Student: The target is a helix-turn-helix transcriptional regulator from Nocardia.

Target sequence: MKIERIVGERIRIAREAIGYSQPELGRRVGEALDKATPRQAVSAFERGERAFTASELFVFAQILRVPVSSLFTPPSGVGEVEVSSGTTYPTTVLDDLRVADNPAQEALYDLERLVDELTEANSRKADDATRERRTLSSIHALLIELHKEVDRDTE

Starting binder: DDDDDDDDDDDEEEEEEEEWFEELFELLPKIFDTLDKLFEPLKEEAEEKGLDPEKAQIYARLYEELMDNAIEFYDRIKKKYEKFLKQ

Here is the predicted structure of the unmutated complex.
Amino acid sequence: MKIERIVGERIRIAREAIGYSQPELGRRVGEALDKATPRQAVSAFERGERAFTASELFVFAQILRVPVSSLFTPPSGVGEVEVSSGTTYPTTVLDDLRVADNPAQEALYDLERLVDELTEANSRKADDATRERRTLSSIHALLIELHKEVDRDTE
Amino acid sequence: DDDDDDDDDDDEEEEEEEEWFEELFELLPKIFDTLDKLFEPLKEEAEEKGLDPEKAQIYARLYEELMDNAIEFYDRIKKKYEKFLKQ
């Protein structure tokens, strides 16, 4: 999935969550950047059809009251990020950009990172590791469930 | 001379495997500590609210299952490490 589409989808979700229309978001962004940002431009940004400058990313995040890093959160089931050259990276390169809202969520993100490191380390010497892989898979499934419960509490 | 090359290969494998165990043993205590840091505040919040016993049960189950799986993984790695030392 193109990185612009990932960012654009997060902008759309955040705009809808705060209750802004596309024209309203465009007015606020246009005022902040001193650059006309009509509804059609906001729509193009949200569909990932237009590149973002650093200033645009920052302003979108400020107006939508979300961390800039949260705009880089890929949708579920997306495994690769594509840039304009066609080069792809695994979406795991984006894992460090998640921002914790509270200590429990911070610990959850730390746990997820540590379990990923453990899983990677286990896979490097996996000749006789079937039981270990099953145990790690069980841990990953439990972390997905825990993530849902923690996110539900912070809403 | 050619025999030395074979010995060097065996030594490199043993060193890589020992480093692999050391990496795993370094990560596992951090995981146990992080589980406690995560669940202690969640447990306290659930007890203070007193209004959602189902949520408290969910967190208690998730903690127990995560801890059980992490302990199982640790025990299996420890057994493999002990076998490595006996070779």
């Amino acid at each position: 999935m193109k990185i612009e589409r990932i960012v654009g989808e997060r902008i759309r979700i955040a705009r809808e969550a705060i209750g802004y229309s596309q024209p309203e978001l465009g007015r606020r962004v246009g005022e902040a950047l001193d650059k006309a940002t009509p509804r059609q431009a906001v729509s193009a940004f949200e569909r990932g059809e237009r590149a973002f400058t650093a200033s645009e990313l920052f302003v979108f995040a400020q107006i939508l009251r979300v961390p800039v890093s949260s705009l880089f959160t890929p949708p579920s089931g997306v495994g690769e990020v594509e840039v304009s050259s066609g080069t792809t990276y695994p979406t795991t390169v984006l894992d460090d950009l998640r921002v914790a809202d509270n200590p429990a969520q911070e610990a959850l993100y730390d746990l997820e990172r540590l379990v990923d490191e453990l899983t990677e380390a286990n896979s490097r010497k996996a000749d006789d590791a079937t039981r270990e892989r099953r145990t790690l898979s069980s841990i990953h499934a439990l972390l997905i469930e825990l993530h849902k419960e923690v996110d539900r509490d912070t809403e | 001379d050619d025999d030395d090359d074979d010995d060097d290969d065996d030594d490199e494998e043993e060193e890589e495997e020992e480093e692999w165990f050391e990496e795993l043993f370094e990560l596992l205590p951090k995981i146990f500590d992080t589980l406690d840091k995560l669940f202690e505040p969640l447990k306290e919040e659930a007890e203070e609210k007193g209004l959602d016993p189902e949520k408290a049960q969910i967190y208690a189950r998730l903690y127990e299952e995560l801890m059980d799986n992490a302990i199982e993984f640790y025990d299996r790695i420890k057994k493999k490490y002990e076998k490595f030392l006996k070779q």

Tutor: Every structure and binding outcome we discuss is computed rather than measured.

Student: Where does a mutant with K to Y at position 30, L to F at 38, F to M at 39 and L to V at 42 land relative to the starting binder, our reference?

Tutor: Far below it, by prediction. These first-helix residues touch the target's L114, A104, L108 and L146 (numbers above 100 always mean the target). The mutant has no reliable placement, so the cause is unclear.

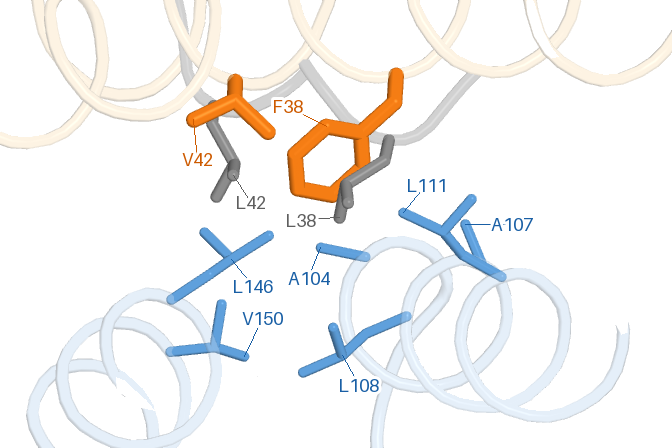
L to F at 38 and L to V at 42 near A104 and L108, overlaid on the reference pose, with old side chains gray, new ones orange and target residues blue. Throughout, dashed lines are the polar contacts of just the one model drawn; the discussion ignores those that don't recur across predictions.

Student: True or false: L to F at 42, E to M at 65, N to G at 69 and R to L at 76 would outperform the reference.

Tutor: False, it is predicted to bind far worse, and its pose is uncertain. On the second helix, N69 rests against T135 and I139. Glycine removes that side chain and may loosen the helix.

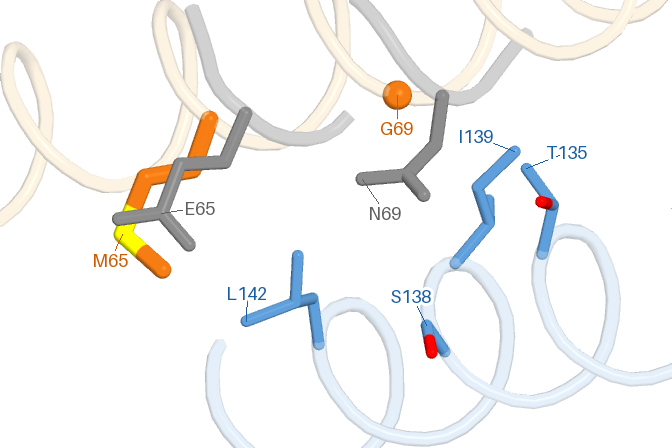
N to G at 69 and E to M at 65, with T135, I139 and L142.

Student: Which way does affinity move with L to H at 66 and R to Y at 76?

Tutor: Sharply downward in the prediction, with no dependable pose. L66 nestles against I139, L142 and L143, a greasy patch that probably suits polar histidine poorly.

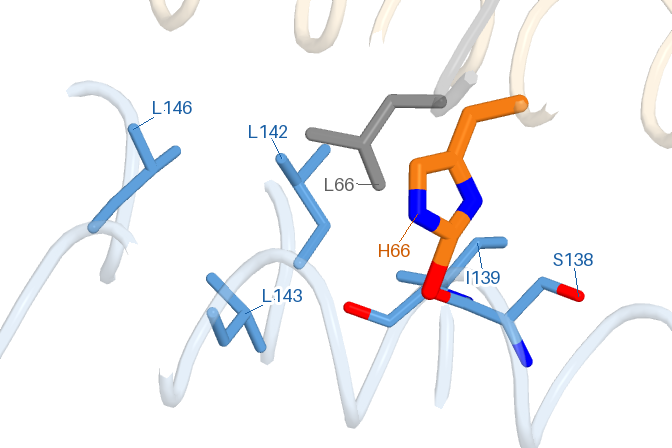
L to H at 66, with I139, L142 and L143.

Student: Do F to V at 39 and E to M at 65 make a weaker or stronger partner?

Tutor: Much weaker, as modelled. F39 meets L146 and E65 meets L142. Valine has less reach, but without a trustworthy pose I can't single it out.

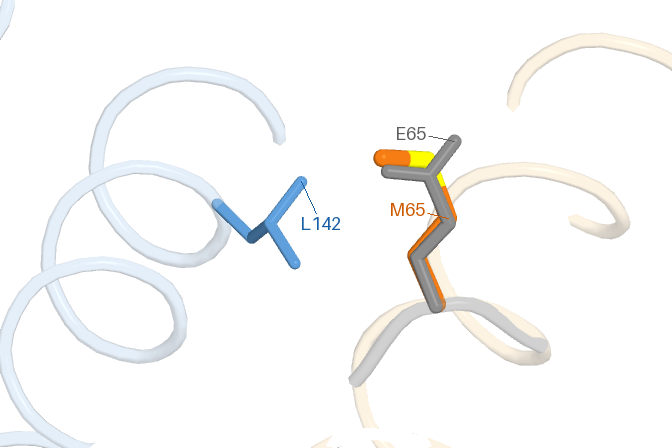
E to M at 65, with L142.

Student: Where do L to V at 62 and F to L at 73 land?

Tutor: Far below the reference in predicted binding. V62 keeps L146 but loses E145, while L73 keeps E132 and L136 but loses L118 and N122. The smaller side chains seem to underfill their sites.

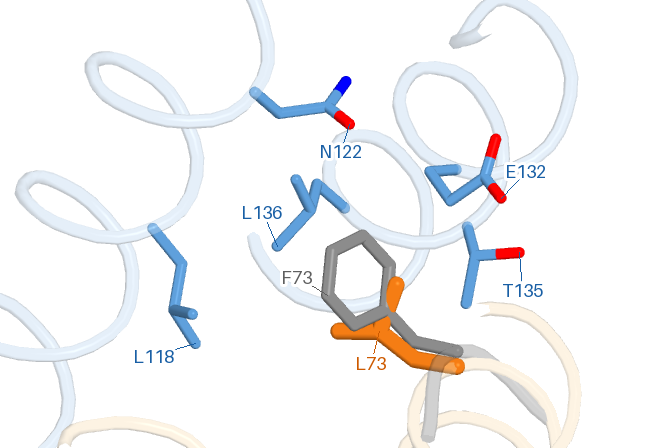
F to L at 73, with L118, N122, E132 and L136.

Student: True or false: L to I at 62 with E to L at 72 would beat the reference.

Tutor: False, it is expected to underperform. I62 still meets E145 and L146, and position 72 only grazes T135 either way. The binder's Y59 loses its hydrogen bond to E149's backbone, perhaps because isoleucine's branching shifts the fit.

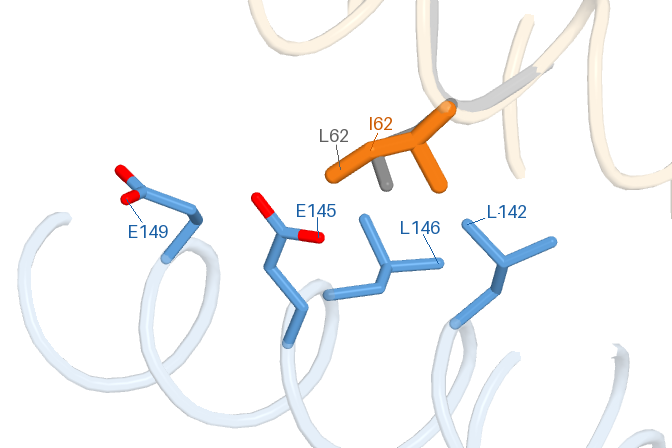
L to I at 62, with E145, L146 and E149.

Student: How does affinity move with F to Y at 21 and L to Q at 24?

Tutor: Upward, by prediction, making this the new reference. On the first helix, L24 touches A121, whereas Q24 lies against L118 and hydrogen-bonds to N122. Y21 brushes K125, and the binder's W20 gains a hydrogen bond to N122's backbone. Pairing amides plausibly helps, though neither mutation is tested alone.

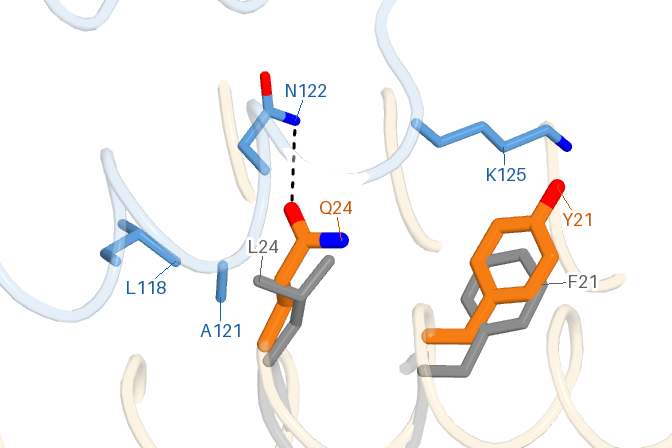
L to Q at 24 and F to Y at 21, with L118, N122 and K125.

Student: Weaker or stronger with L to K at 62 and R to L at 76?

Tutor: Much weaker, the prediction says, with no settled pose. Leucine removes the like-charge pairing of R76 with R131, but lysine may bury a charge against L146.

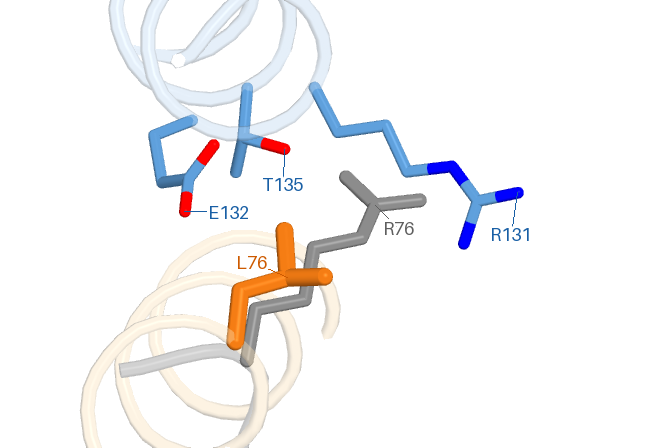
R to L at 76, with R131 and E132.

Student: Where do L to M at 42, L to Q at 62, E to P at 72 and F to L at 73 land?

Tutor: Far below the reference, as computed, and without a reliable placement. Proline probably disrupts the second helix, just as the hydrophobic contacts of L62 and F73 are altered.

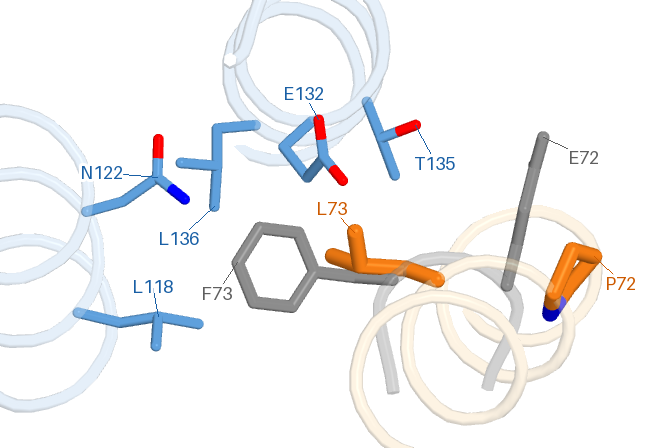
F to L at 73 and E to P at 72 near T135 and L136, overlaid on the reference pose.

Student: True or false: W to R at 20, L to N at 35, L to V at 38 and K to R at 55 would outperform the reference.

Tutor: False, predicted binding is far worse and the pose uncertain. Arginine replaces a ring lying against K125 with a like charge, and asparagine puts a polar group by L111. Either could hurt.

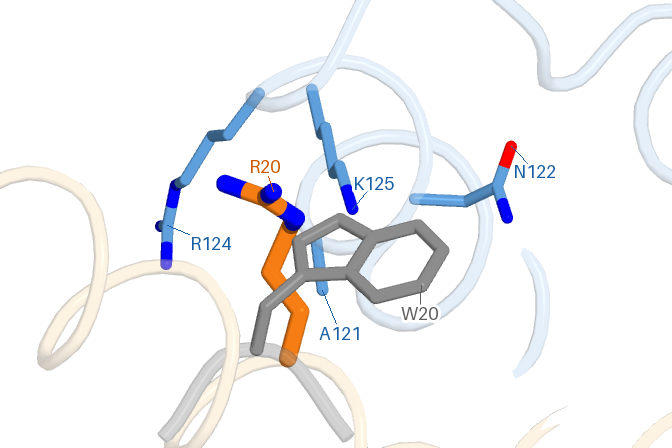
W to R at 20 near N122 and K125, overlaid on the reference pose.

Student: Which way does affinity go with E to S at 17, E to S at 65, F to M at 73 and I to S at 77?

Tutor: Steeply downward, as modelled. S17 gives up a salt bridge to K125, M73 loses N122, and S77 loses E132, though S65 keeps L142. The binder's W20 also loses its hydrogen bonds to the target backbone, so the damage may be shared.

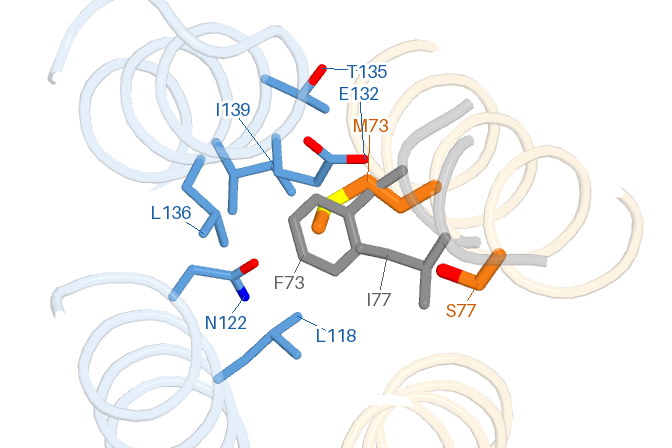
F to M at 73 and I to S at 77, with N122, E132 and L136.

Student: Weaker or stronger with Q to Y at 24, R to P at 61, E to K at 65 and R to I at 76?

Tutor: Much weaker, by prediction. Y24 still hydrogen-bonds to N122, but W20's bonds to the target backbone disappear. P61 forfeits a salt bridge to E145 and may bend the helix.

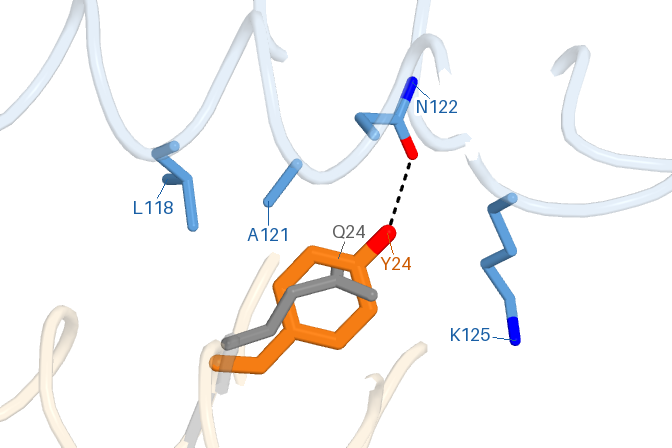
Q to Y at 24, with L118, A121 and N122.

Student: Where do P to G at 41 and F to V at 73 land?

Tutor: Far below in the prediction, with no credible pose. P41 has no steady target contact, whereas F73 reaches from L118 to L136, so small valine is the likelier cause.

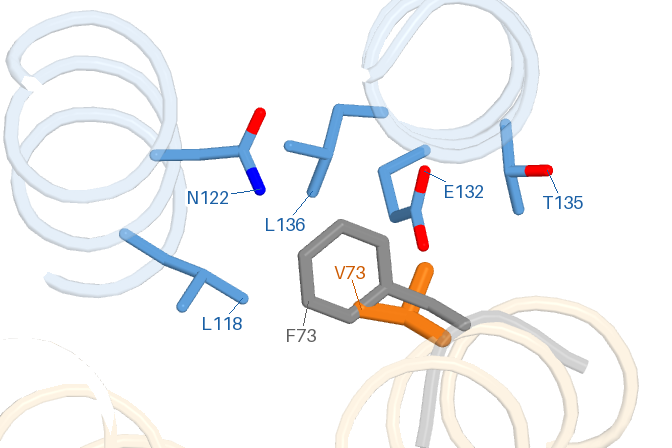
F to V at 73, with L118, N122 and L136.

Student: True or false: W to H at 20 with L to F at 27 would beat the reference.

Tutor: False, it is predicted to underperform. F27 retains leucine's contacts with E117 and L118. H20 keeps the hydrogen bond to A121's backbone but loses the one to N122's, suggesting that tryptophan fits better.

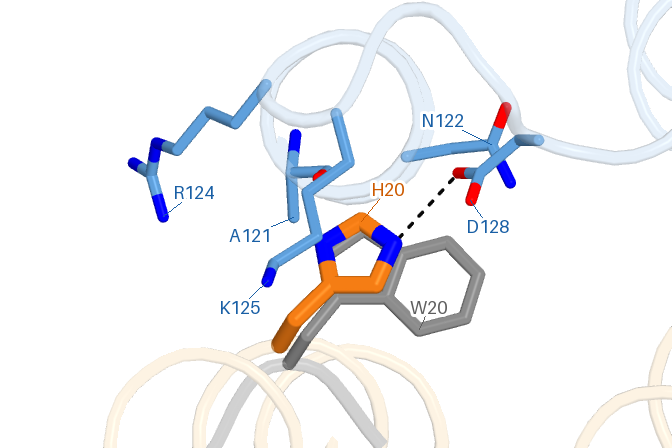
W to H at 20, with A121, N122 and K125.

Student: How does affinity move with E to A at 23, L to P at 38, F to R at 73 and R to K at 76?

Tutor: Far downward, as computed, with the pose unresolved. Alanine cannot keep E23's salt bridge to R124, proline likely strains the first helix, and arginine brings charge between L118 and L136.

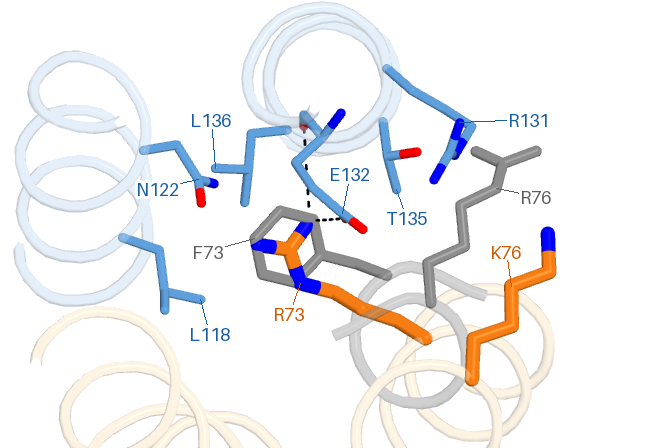
F to R at 73 and R to K at 76, with L118, R131 and L136.

Student: Weaker or stronger with Y to H at 21 and E to N at 65?

Tutor: Much weaker, the prediction says. H21 loses a glancing touch on K125, and N65 still meets L142. The contacts don't explain so large a drop.

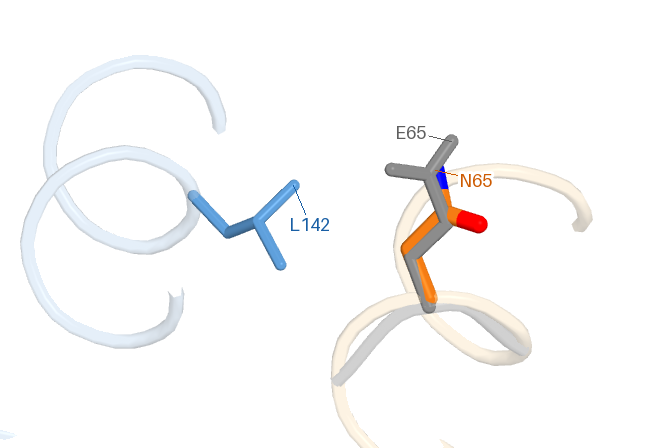
E to N at 65, with L142.

Student: Where do E to M at 17, E to L at 45, D to S at 52 and R to L at 76 land?

Tutor: Above the reference in predicted binding, so all are kept. L45, on the first helix, makes a new hydrophobic contact with V150. L76 lies along R131 and E132 without arginine's repulsion. M17 rests against K125, whose salt bridge passes to the binder's E16, and S52, in the loop, makes no steady contact. The credit can't be divided, but leucine's success here suggests that lysine at 62 sank their earlier pairing.

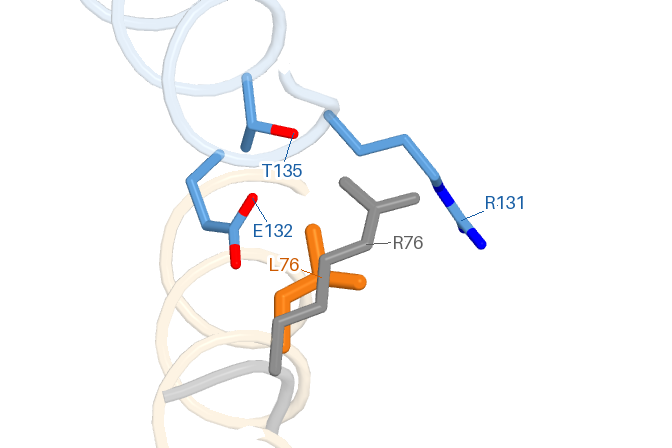
R to L at 76, with R131 and E132.

Student: Which design is best overall?

Tutor: That one, predicted to bind far better than the start, with a confidently modelled interface. It carries M17, Y21, Q24, L45, S52 and L76.

Final binder: DDDDDDDDDDDEEEEEMEEWYEEQFELLPKIFDTLDKLFEPLKELAEEKGLSPEKAQIYARLYEELMDNAIEFYDLIKKKYEKFLKQ

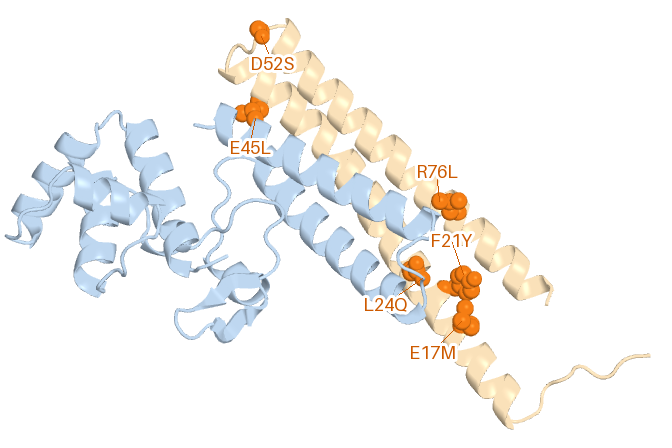
The final complex, with the target pale blue, the binder pale orange and side chains that differ from the start as orange spheres.

Student: What does this target want from a binder?

Tutor: The predictions favor two intact helices with a hydrophobic face. That means L27, I31, L35 and L38 along the target's L108 to L118, L62 and L66 against its I139 to L146, and a full phenylalanine at 73 between L118 and L136. Leucines at 45 and 76 appear to extend that face.

Around it, they favor W20 and Q24 hydrogen-bonding to N122, acidic E16 and E23 facing K125 and R124, and basic K55 and K80 facing E149 and E132.

They disfavor replacing L62 or F73, polar groups on the greasy patches, and new prolines or glycines within the helices. Replacing E65 also accompanies large predicted losses every time, for unclear reasons. Since mutations always come in groups here, each preference remains an inference.